# Reshaping a nanobody's interface with a HicA toxin

The surface this nanobody covers is formed by two helical stretches, one early in the target's chain and one at its C-terminal end, where hydrophobic side chains lie among serines and glutamines. The target is an addiction module toxin of the HicA family.

Target sequence: MSRLSIVDARTLEKMLLSIGFQKTRQKGSHAFYRHPDGRTTTIPHHPGRDLSRPLIREILKEADLQPDQFHQLLQSL

Starting nanobody (VHH): QVQLQESGGGTVQPGGSLKLSCSAAPETFSRLAVVGWFRQAPGQEREFVAGILLIVDSTYYADSVKGRFTISRDNAMNAVYLQMNSVKAEDTAVYYCAANTKVGVPTSPEEYDYWGQGTQVTVSS

The predicted pose of the binder on its target:
Amino acid sequence: MSRLSIVDARTLEKMLLSIGFQKTRQKGSHAFYRHPDGRTTTIPHHPGRDLSRPLIREILKEADLQPDQFHQLLQSL
Amino acid sequence: QVQLQESGGGTVQPGGSLKLSCSAAPETFSRLAVVGWFRQAPGQEREFVAGILLIVDSTYYADSVKGRFTISRDNAMNAVYLQMNSVKAEDTAVYYCAANTKVGVPTSPEEYDYWGQGTQVTVSS
């Protein structure tokens, strides 16, 4: 798949939790996540809006997820 | 309709090593998201040993086996392995391979839909 699927914040959060990230705090619309191995990322939660592809790409990079892993996880949630 | 086959059980001396294998047909293995190893000694509840999230290769271990056991995967063989090193008498149990097609927390038996028949590991001098 050559293009990232568009998802909302709730779906991306579910994905991060499924692979061991934990939500550590919330500041305004932004939720912060940490994995026990030290990885961290942030997801802005705006009800009714999907995340942009550039933002999804940045979050995946911070979570060390390749595009194919992202799509496989989406199918397995 | 997911069929898991365990192998590699047997008798081993304390301090020795043993390698367990859990395999499935290629089309079945490709659908798995999580594989775990559990063990059950007589009169005890089934307990988590090690697990792997196949999509991201994340591994998890019970505290009692950390540093001694290693879980790994081999996609060419459609298998997941449990390498057991420095075994102790308390490792004696029936070892079960378990799996699911959905991602989830690997430590609870209730998170696994599919189970193998088990393979006996006996640690004796």

Residues are numbered sequentially along each chain, not by an antibody scheme. Every structure and every change in binding here is computed, not measured.

At the start, the binder's CDR2 loop rests L53 and V56 against target I19. Binder I55 lies against target Q69, Q72 and L73, and its backbone hydrogen-bonds to Q69. In CDR3, V103 contacts target S18 and shares a backbone-to-backbone hydrogen bond with target S76. Each trial modifies the running best, initially this design, and is compared with it.

## Trial 1: V103T

Let's talk about V103T. It is predicted to help binding to the target. Threonine keeps valine's branched shape but trades a methyl for a hydroxyl. The backbone bond to target S76 stays, while the side chain's contacts shift from target S18 to L73, S76 and L77. A small polar residue may suit this partly polar patch better. T103 is carried forward.

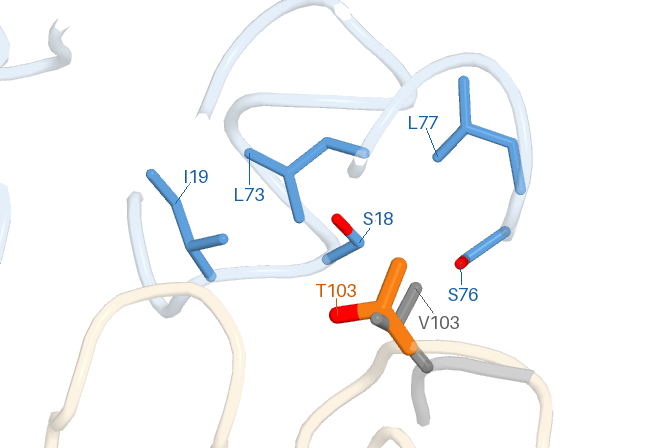
V103T beside target S18, L73, S76 and L77, with the old side chain in gray, the new one in orange and target residues in blue. In every panel, a dashed line is a polar contact in that particular model; the description keeps to bonds found in a majority of the models.

## Trial 2: V105N

One would expect the V105N variant to bind more weakly than the running best. In CDR3, valine only grazes target L17, S18 and G20. Asparagine finds no lasting contact at all, and binder T103 loses touch with target L73. Even a light contact may help position the rest of a loop. V105 stays.

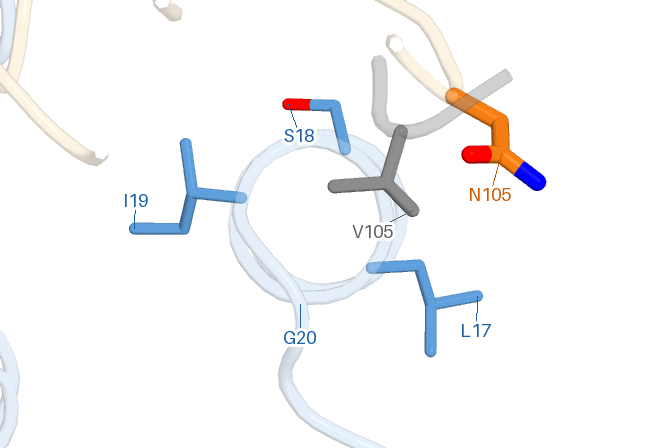
V105N with target L17, S18, I19 and G20.

## Trial 3: T103L and G104P

Together, T103L and G104P greatly weaken predicted binding. Leucine keeps the backbone bond to target S76 and touches S18, but gives up L73 and L77. Proline presses against target S18, which glycine only brushed. A bulkier side chain or a stiffer backbone could be unseating CDR3, and this pairing cannot separate the two. Neither is kept.

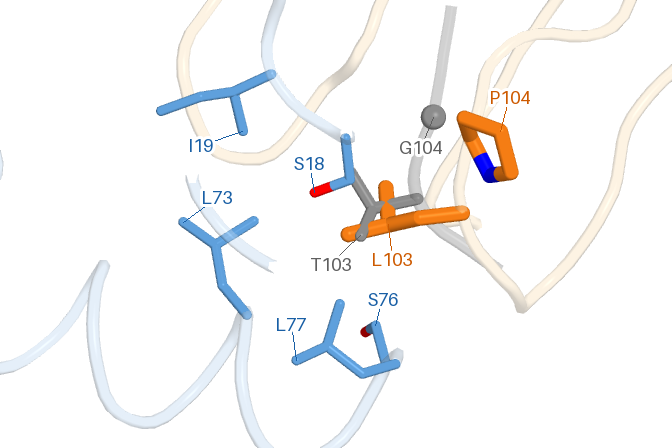
T103L and G104P with target S18, L73, S76 and L77.

## Trial 4: K102F

Following K102F, modelled binding is essentially unaltered. This CDR3 lysine skims target S76 and L77, and phenylalanine skims only S76. Neither side chain engages the surface much, which may be why exchanging a charge for an aromatic ring matters so little. The running best keeps K102.

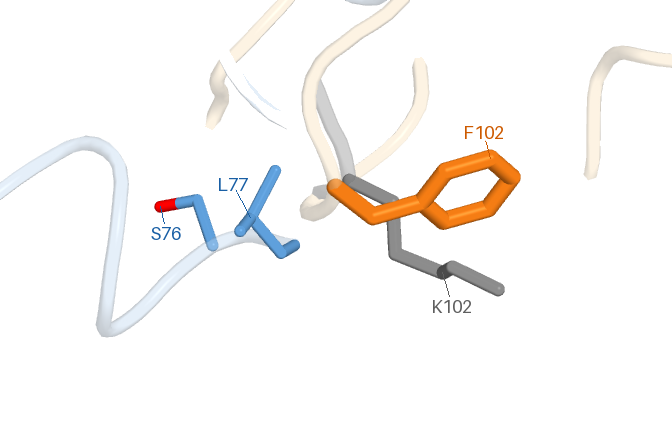
K102F next to target S76 and L77.

## Trial 5: L32F and T103L

Think of L32F with T103L as a large downgrade to predicted binding. Beforehand, L32 in CDR1 has no stable contact with the target, while T103 sits against target L73, S76 and L77. The variant cannot be placed on the target with confidence, so there are no new contacts to explain the loss. Both substitutions are dropped.

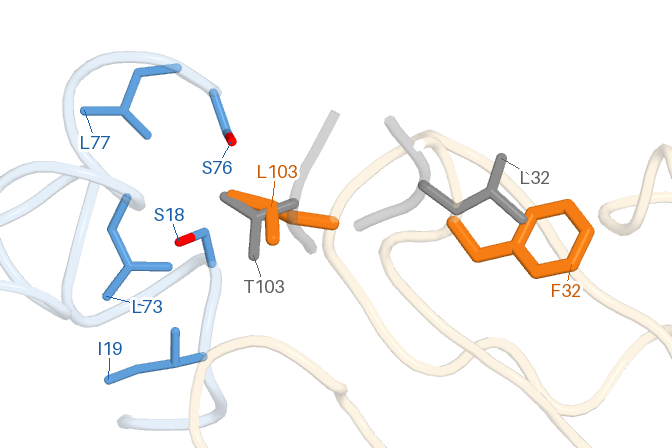
L32F and T103L, shown with target S18, L73, S76 and L77.

## Trial 6: S58Q and V105Q

In terms of computed binding, S58Q with V105Q is an improvement over the running best. In CDR2, S58 has no lasting partner on the target, whereas Q58 hydrogen-bonds to target H35 and R39 and to the backbone of I19. In CDR3, Q105 replaces valine's glancing contacts with a hydrogen bond to the backbone of target S18.

Glutamine carries an amide that can both donate and accept hydrogen bonds, and its length probably brings these partners within reach. That would also fit the shorter asparagine finding no partner at 105. The credit cannot be divided, and both substitutions are carried forward.

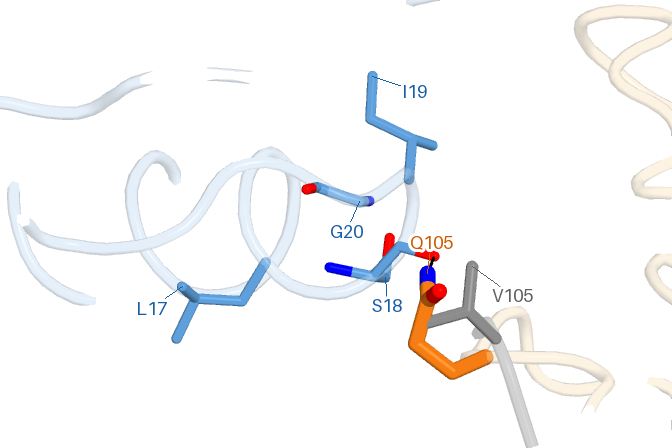
V105Q alongside target L17, S18, I19 and G20.

## Trial 7: T103N

Consider T103N. It makes no appreciable difference to predicted binding. In the running best, T103 now lies against target L73 and S76. Asparagine keeps the L73 contact and the backbone bond to S76, but exchanges packing against S76 for hydrogen bonds to the side chain and backbone of target S18. The trade appears to be even, and T103 stays.

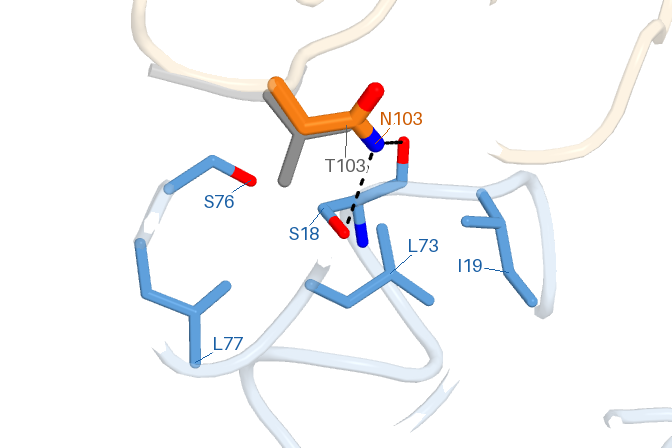
T103N among target S18, L73, S76 and L77.

## Trial 8: I55L

The I55L variant is expected to bind far more weakly than the running best. Isoleucine nestles against target Q69, Q72 and L73, but with leucine no reliable arrangement of the complex emerges. The two residues are isomers of similar hydrophobicity, so the site may depend on isoleucine's shape, which branches right beside the backbone. I55 is retained.

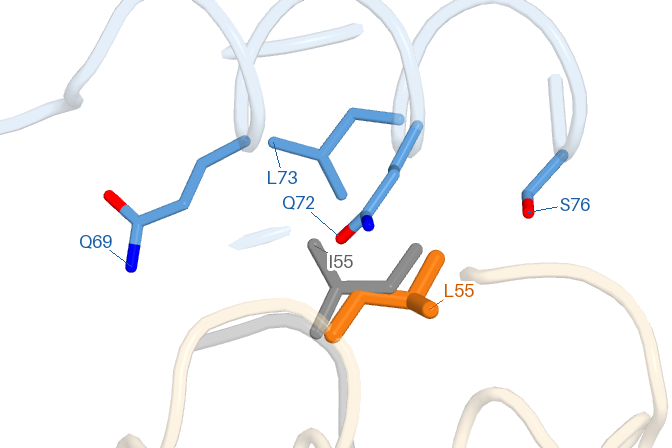
I55L with target Q69, Q72, L73 and S76.

## Trial 9: L53F

L53F sharply weakens modelled binding. Phenylalanine keeps leucine's contact with target I19 and adds L73, while binder T103 picks up target L77. However, binder Q58 loses its hydrogen bond to target R39, and binder Q105 loses its bond to the backbone of target S18. The larger ring may shift the loops away from their polar partners, so extra packing need not mean a better fit. L53 stays.

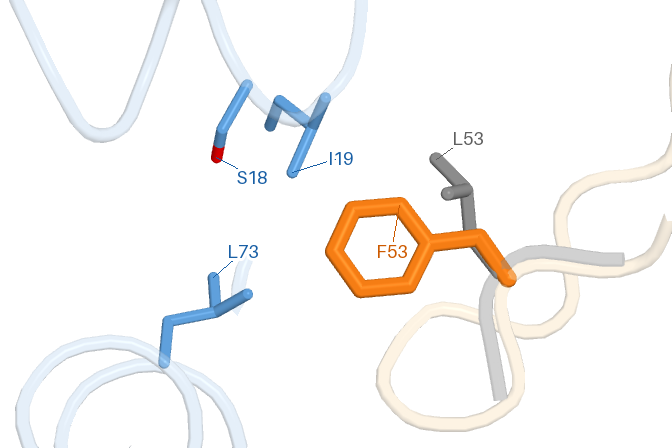
L53F near target S18, I19 and L73.

## Trial 10: I55M and T103L

Following I55M and T103L, predicted binding is greatly reduced. A flexible methionine replaces the isoleucine on target Q69, Q72 and L73, and a larger, nonpolar leucine replaces the threonine on target L73 and S76. Both thus alter the hold on the C-terminal helix, but the resulting model is too uncertain to show what gives way. Neither is adopted.

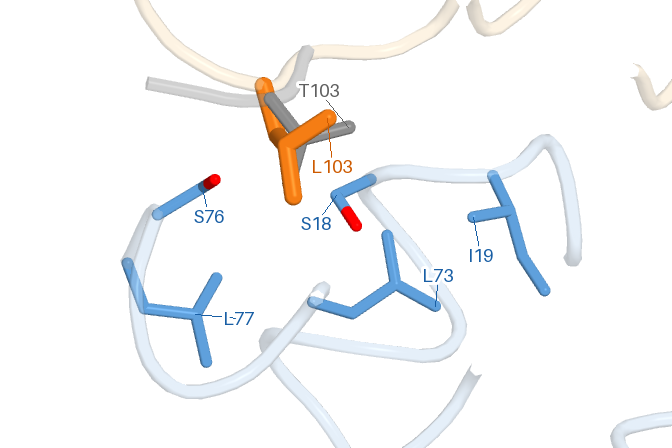
T103L with target S18, L73, S76 and L77.

## Trial 11: T103V

Think of T103V, a return to the starting residue, as a downgrade to computed binding. Valine keeps its hold on target S76 and touches S18 and L77, but leaves L73. Elsewhere, binder K102 settles against target S76, and binder Q105 loses its hydrogen bond to target S18. This agrees with trial 1 and suggests that the position prefers a small polar residue seated against L73. T103 remains.

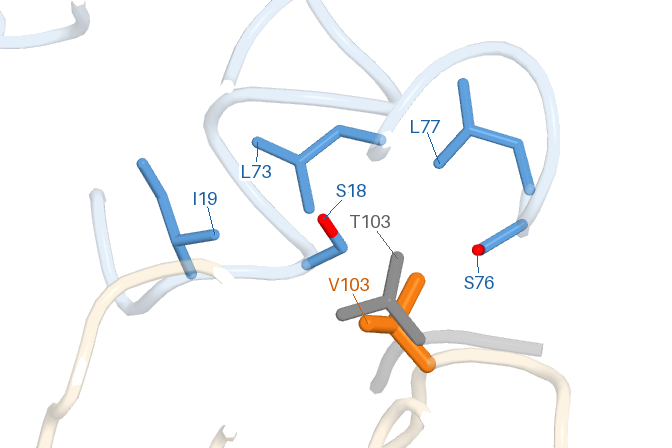
T103V beside target S18, L73, S76 and L77.

## Trial 12: Q58L

In terms of predicted binding, Q58L is a long step backward from the running best. Leucine's side chain cannot make glutamine's hydrogen bonds to target H35, R39 and the I19 backbone, and the variant has no dependable position on the target. Those bonds probably matter, although this does not reveal how much of the gain in trial 6 comes from S58Q. Q58 is kept.

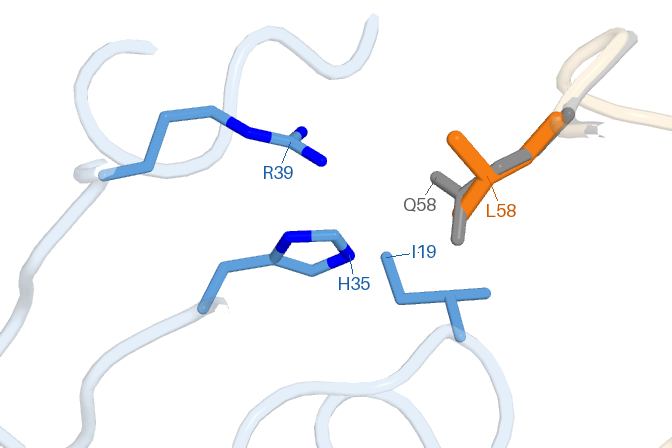
Q58L with target I19, H35 and R39.

## Trial 13: I55E and Y60M

Let's turn to I55E with Y60M. The pair is predicted to hurt binding badly. Glutamate brings a charge to the spot where isoleucine meets target L73, and methionine replaces a CDR2 tyrosine that only brushes target I19 and G20. Burying a charge is usually costly, but with paired substitutions and no trustworthy structure, that explanation is tentative. Both are discarded.

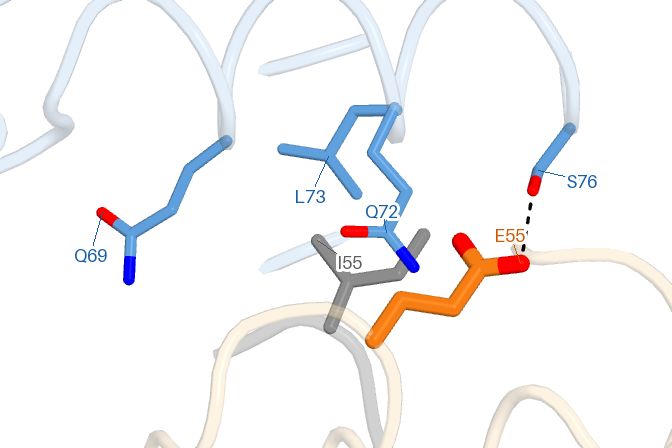
I55E alongside target Q69, Q72, L73 and S76.

## Trial 14: L53I

One would expect the L53I variant to bind less tightly than the running best. Isoleucine still touches target I19, but binder V56 loses its own contact with I19, and binder T103 no longer lies snugly against target L73 and S76. Moving the branch nearer the backbone seems to disturb how both loops sit. The substitution is not kept.

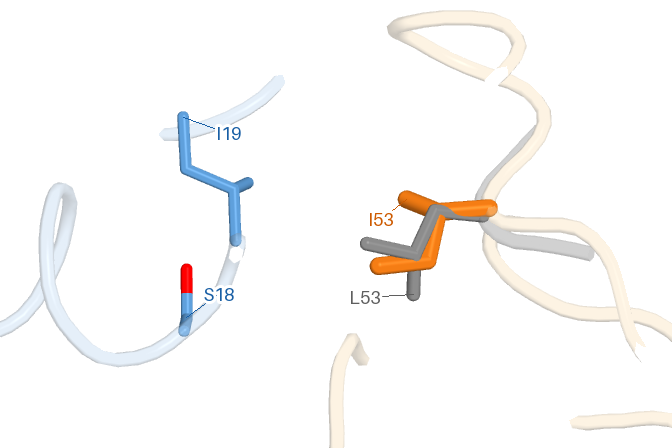
L53I next to target S18 and I19.

## Trial 15: L53Y

L53Y weakens computed binding by a wide margin. Where leucine rests on target I19, tyrosine gives no convincing model of the complex. Taken with phenylalanine's result, this suggests that a six-membered ring is too bulky here. The running best is unchanged.

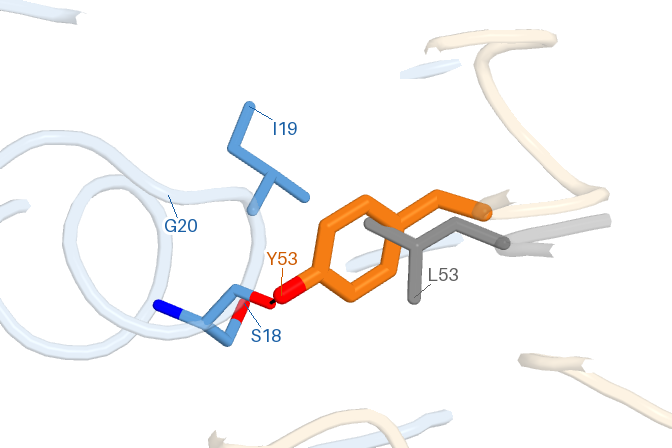
L53Y with target S18, I19 and G20.

## Trial 16: L53I and I55F

Following L53I and I55F, modelled binding is much reduced. I53 still meets target I19. F55 keeps the backbone bond to target Q69 and the contacts with Q72 and L73, but packing against Q69 passes to binder V56. Binder K102 gains a hydrogen bond to the backbone of target L77, while binder Q105 loses its bond to target S18. L53I is unfavorable alone, and the bulky ring probably adds to the cost. Neither goes forward.

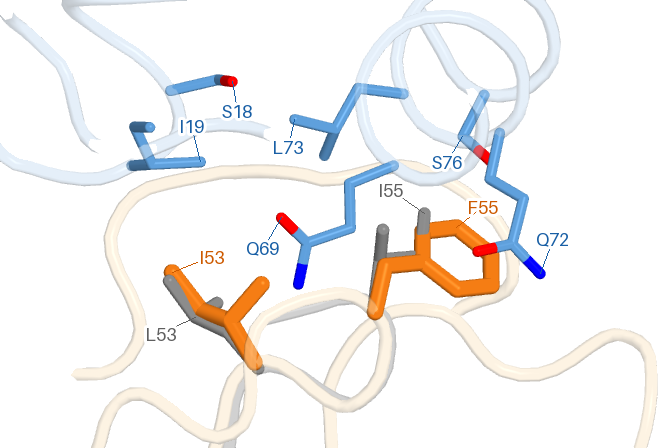
L53I and I55F with target I19, Q69, Q72 and L73.

## Trial 17: I55S

Think of I55S as a severe downgrade to predicted binding. Serine is short and polar, and probably cannot cover the surface that isoleucine occupies on target Q69, Q72 and L73. The variant's placement is too uncertain for its contacts to be read. I55 stays.

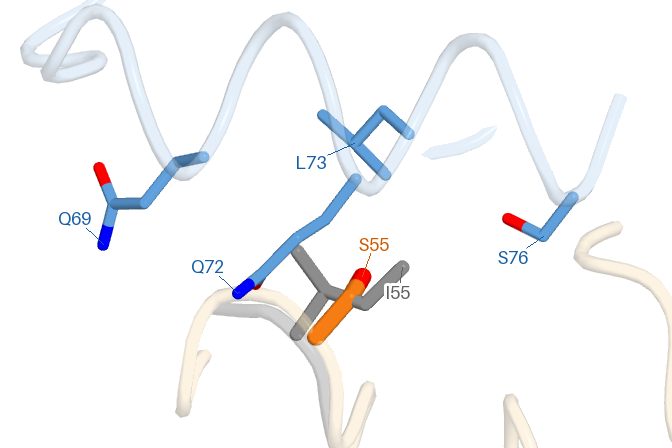
I55S near target Q69, Q72, L73 and S76.

## Trial 18: L53H

In terms of predicted binding, L53H is an improvement over the running best. Histidine lies against target I19 as leucine does, so its own contacts do not explain the gain. The differences appear in CDR3, where T103 gains a hydrogen bond to target S18 and a contact with L77, and Q105 exchanges its bond to target S18 for packing against G20. Histidine's ring, smaller than those of phenylalanine and tyrosine, may fit while letting CDR3 settle differently. H53 is carried forward.

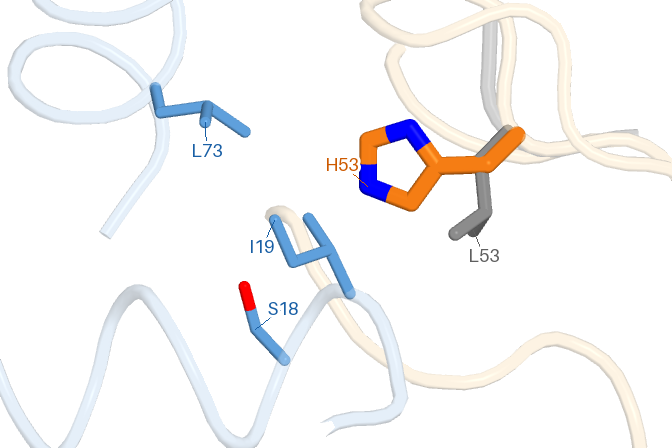
L53H beside target S18, I19 and L73.

## The resulting design: L53H, S58Q, V103T and V105Q

The best design overall comes from trial 18 and carries these four substitutions. It is predicted to bind far better than the starting nanobody, and its interface is modelled with confidence.

Final sequence: QVQLQESGGGTVQPGGSLKLSCSAAPETFSRLAVVGWFRQAPGQEREFVAGIHLIVDQTYYADSVKGRFTISRDNAMNAVYLQMNSVKAEDTAVYYCAANTKTGQPTSPEEYDYWGQGTQVTVSS

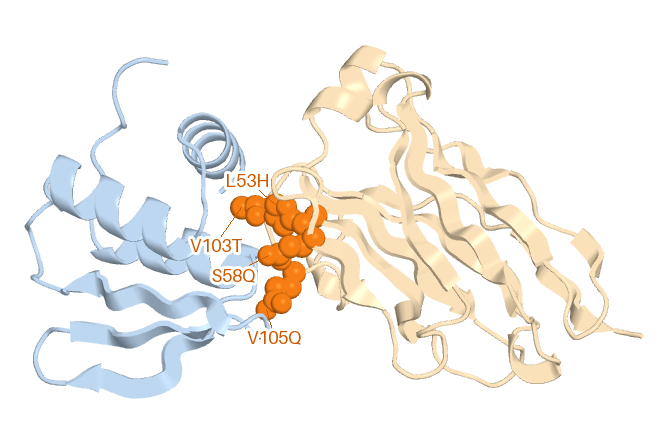
The whole final complex, with the target in pale blue, the binder in pale orange and the side chains that differ from the start as orange spheres.

## What this target wants from a binder

The predictions favor closely fitted packing on target I19 and L73, bordered by hydrogen bonds. In CDR2, that means isoleucine at 55 against target Q69, Q72 and L73, with histidine at 53 and the original valine at 56 covering target I19. At binder position 58 they favor glutamine, long and polar enough to reach target H35, R39 and the I19 backbone.

In CDR3, they favor a small polar residue at 103, threonine or asparagine, touching target L73 and bonded through its backbone to S76. Glutamine at 105 fits beside target G20, though its separate contribution is unknown. Binder position 102 appears to be peripheral.

The predictions argue against replacing binder I55, even with leucine, and against phenylalanine, tyrosine or isoleucine at 53, leucine at 58, valine at 103 and asparagine at 105. Leucine at 103 is also suspect, since every variant carrying it fares much worse, although it never appears without a second substitution.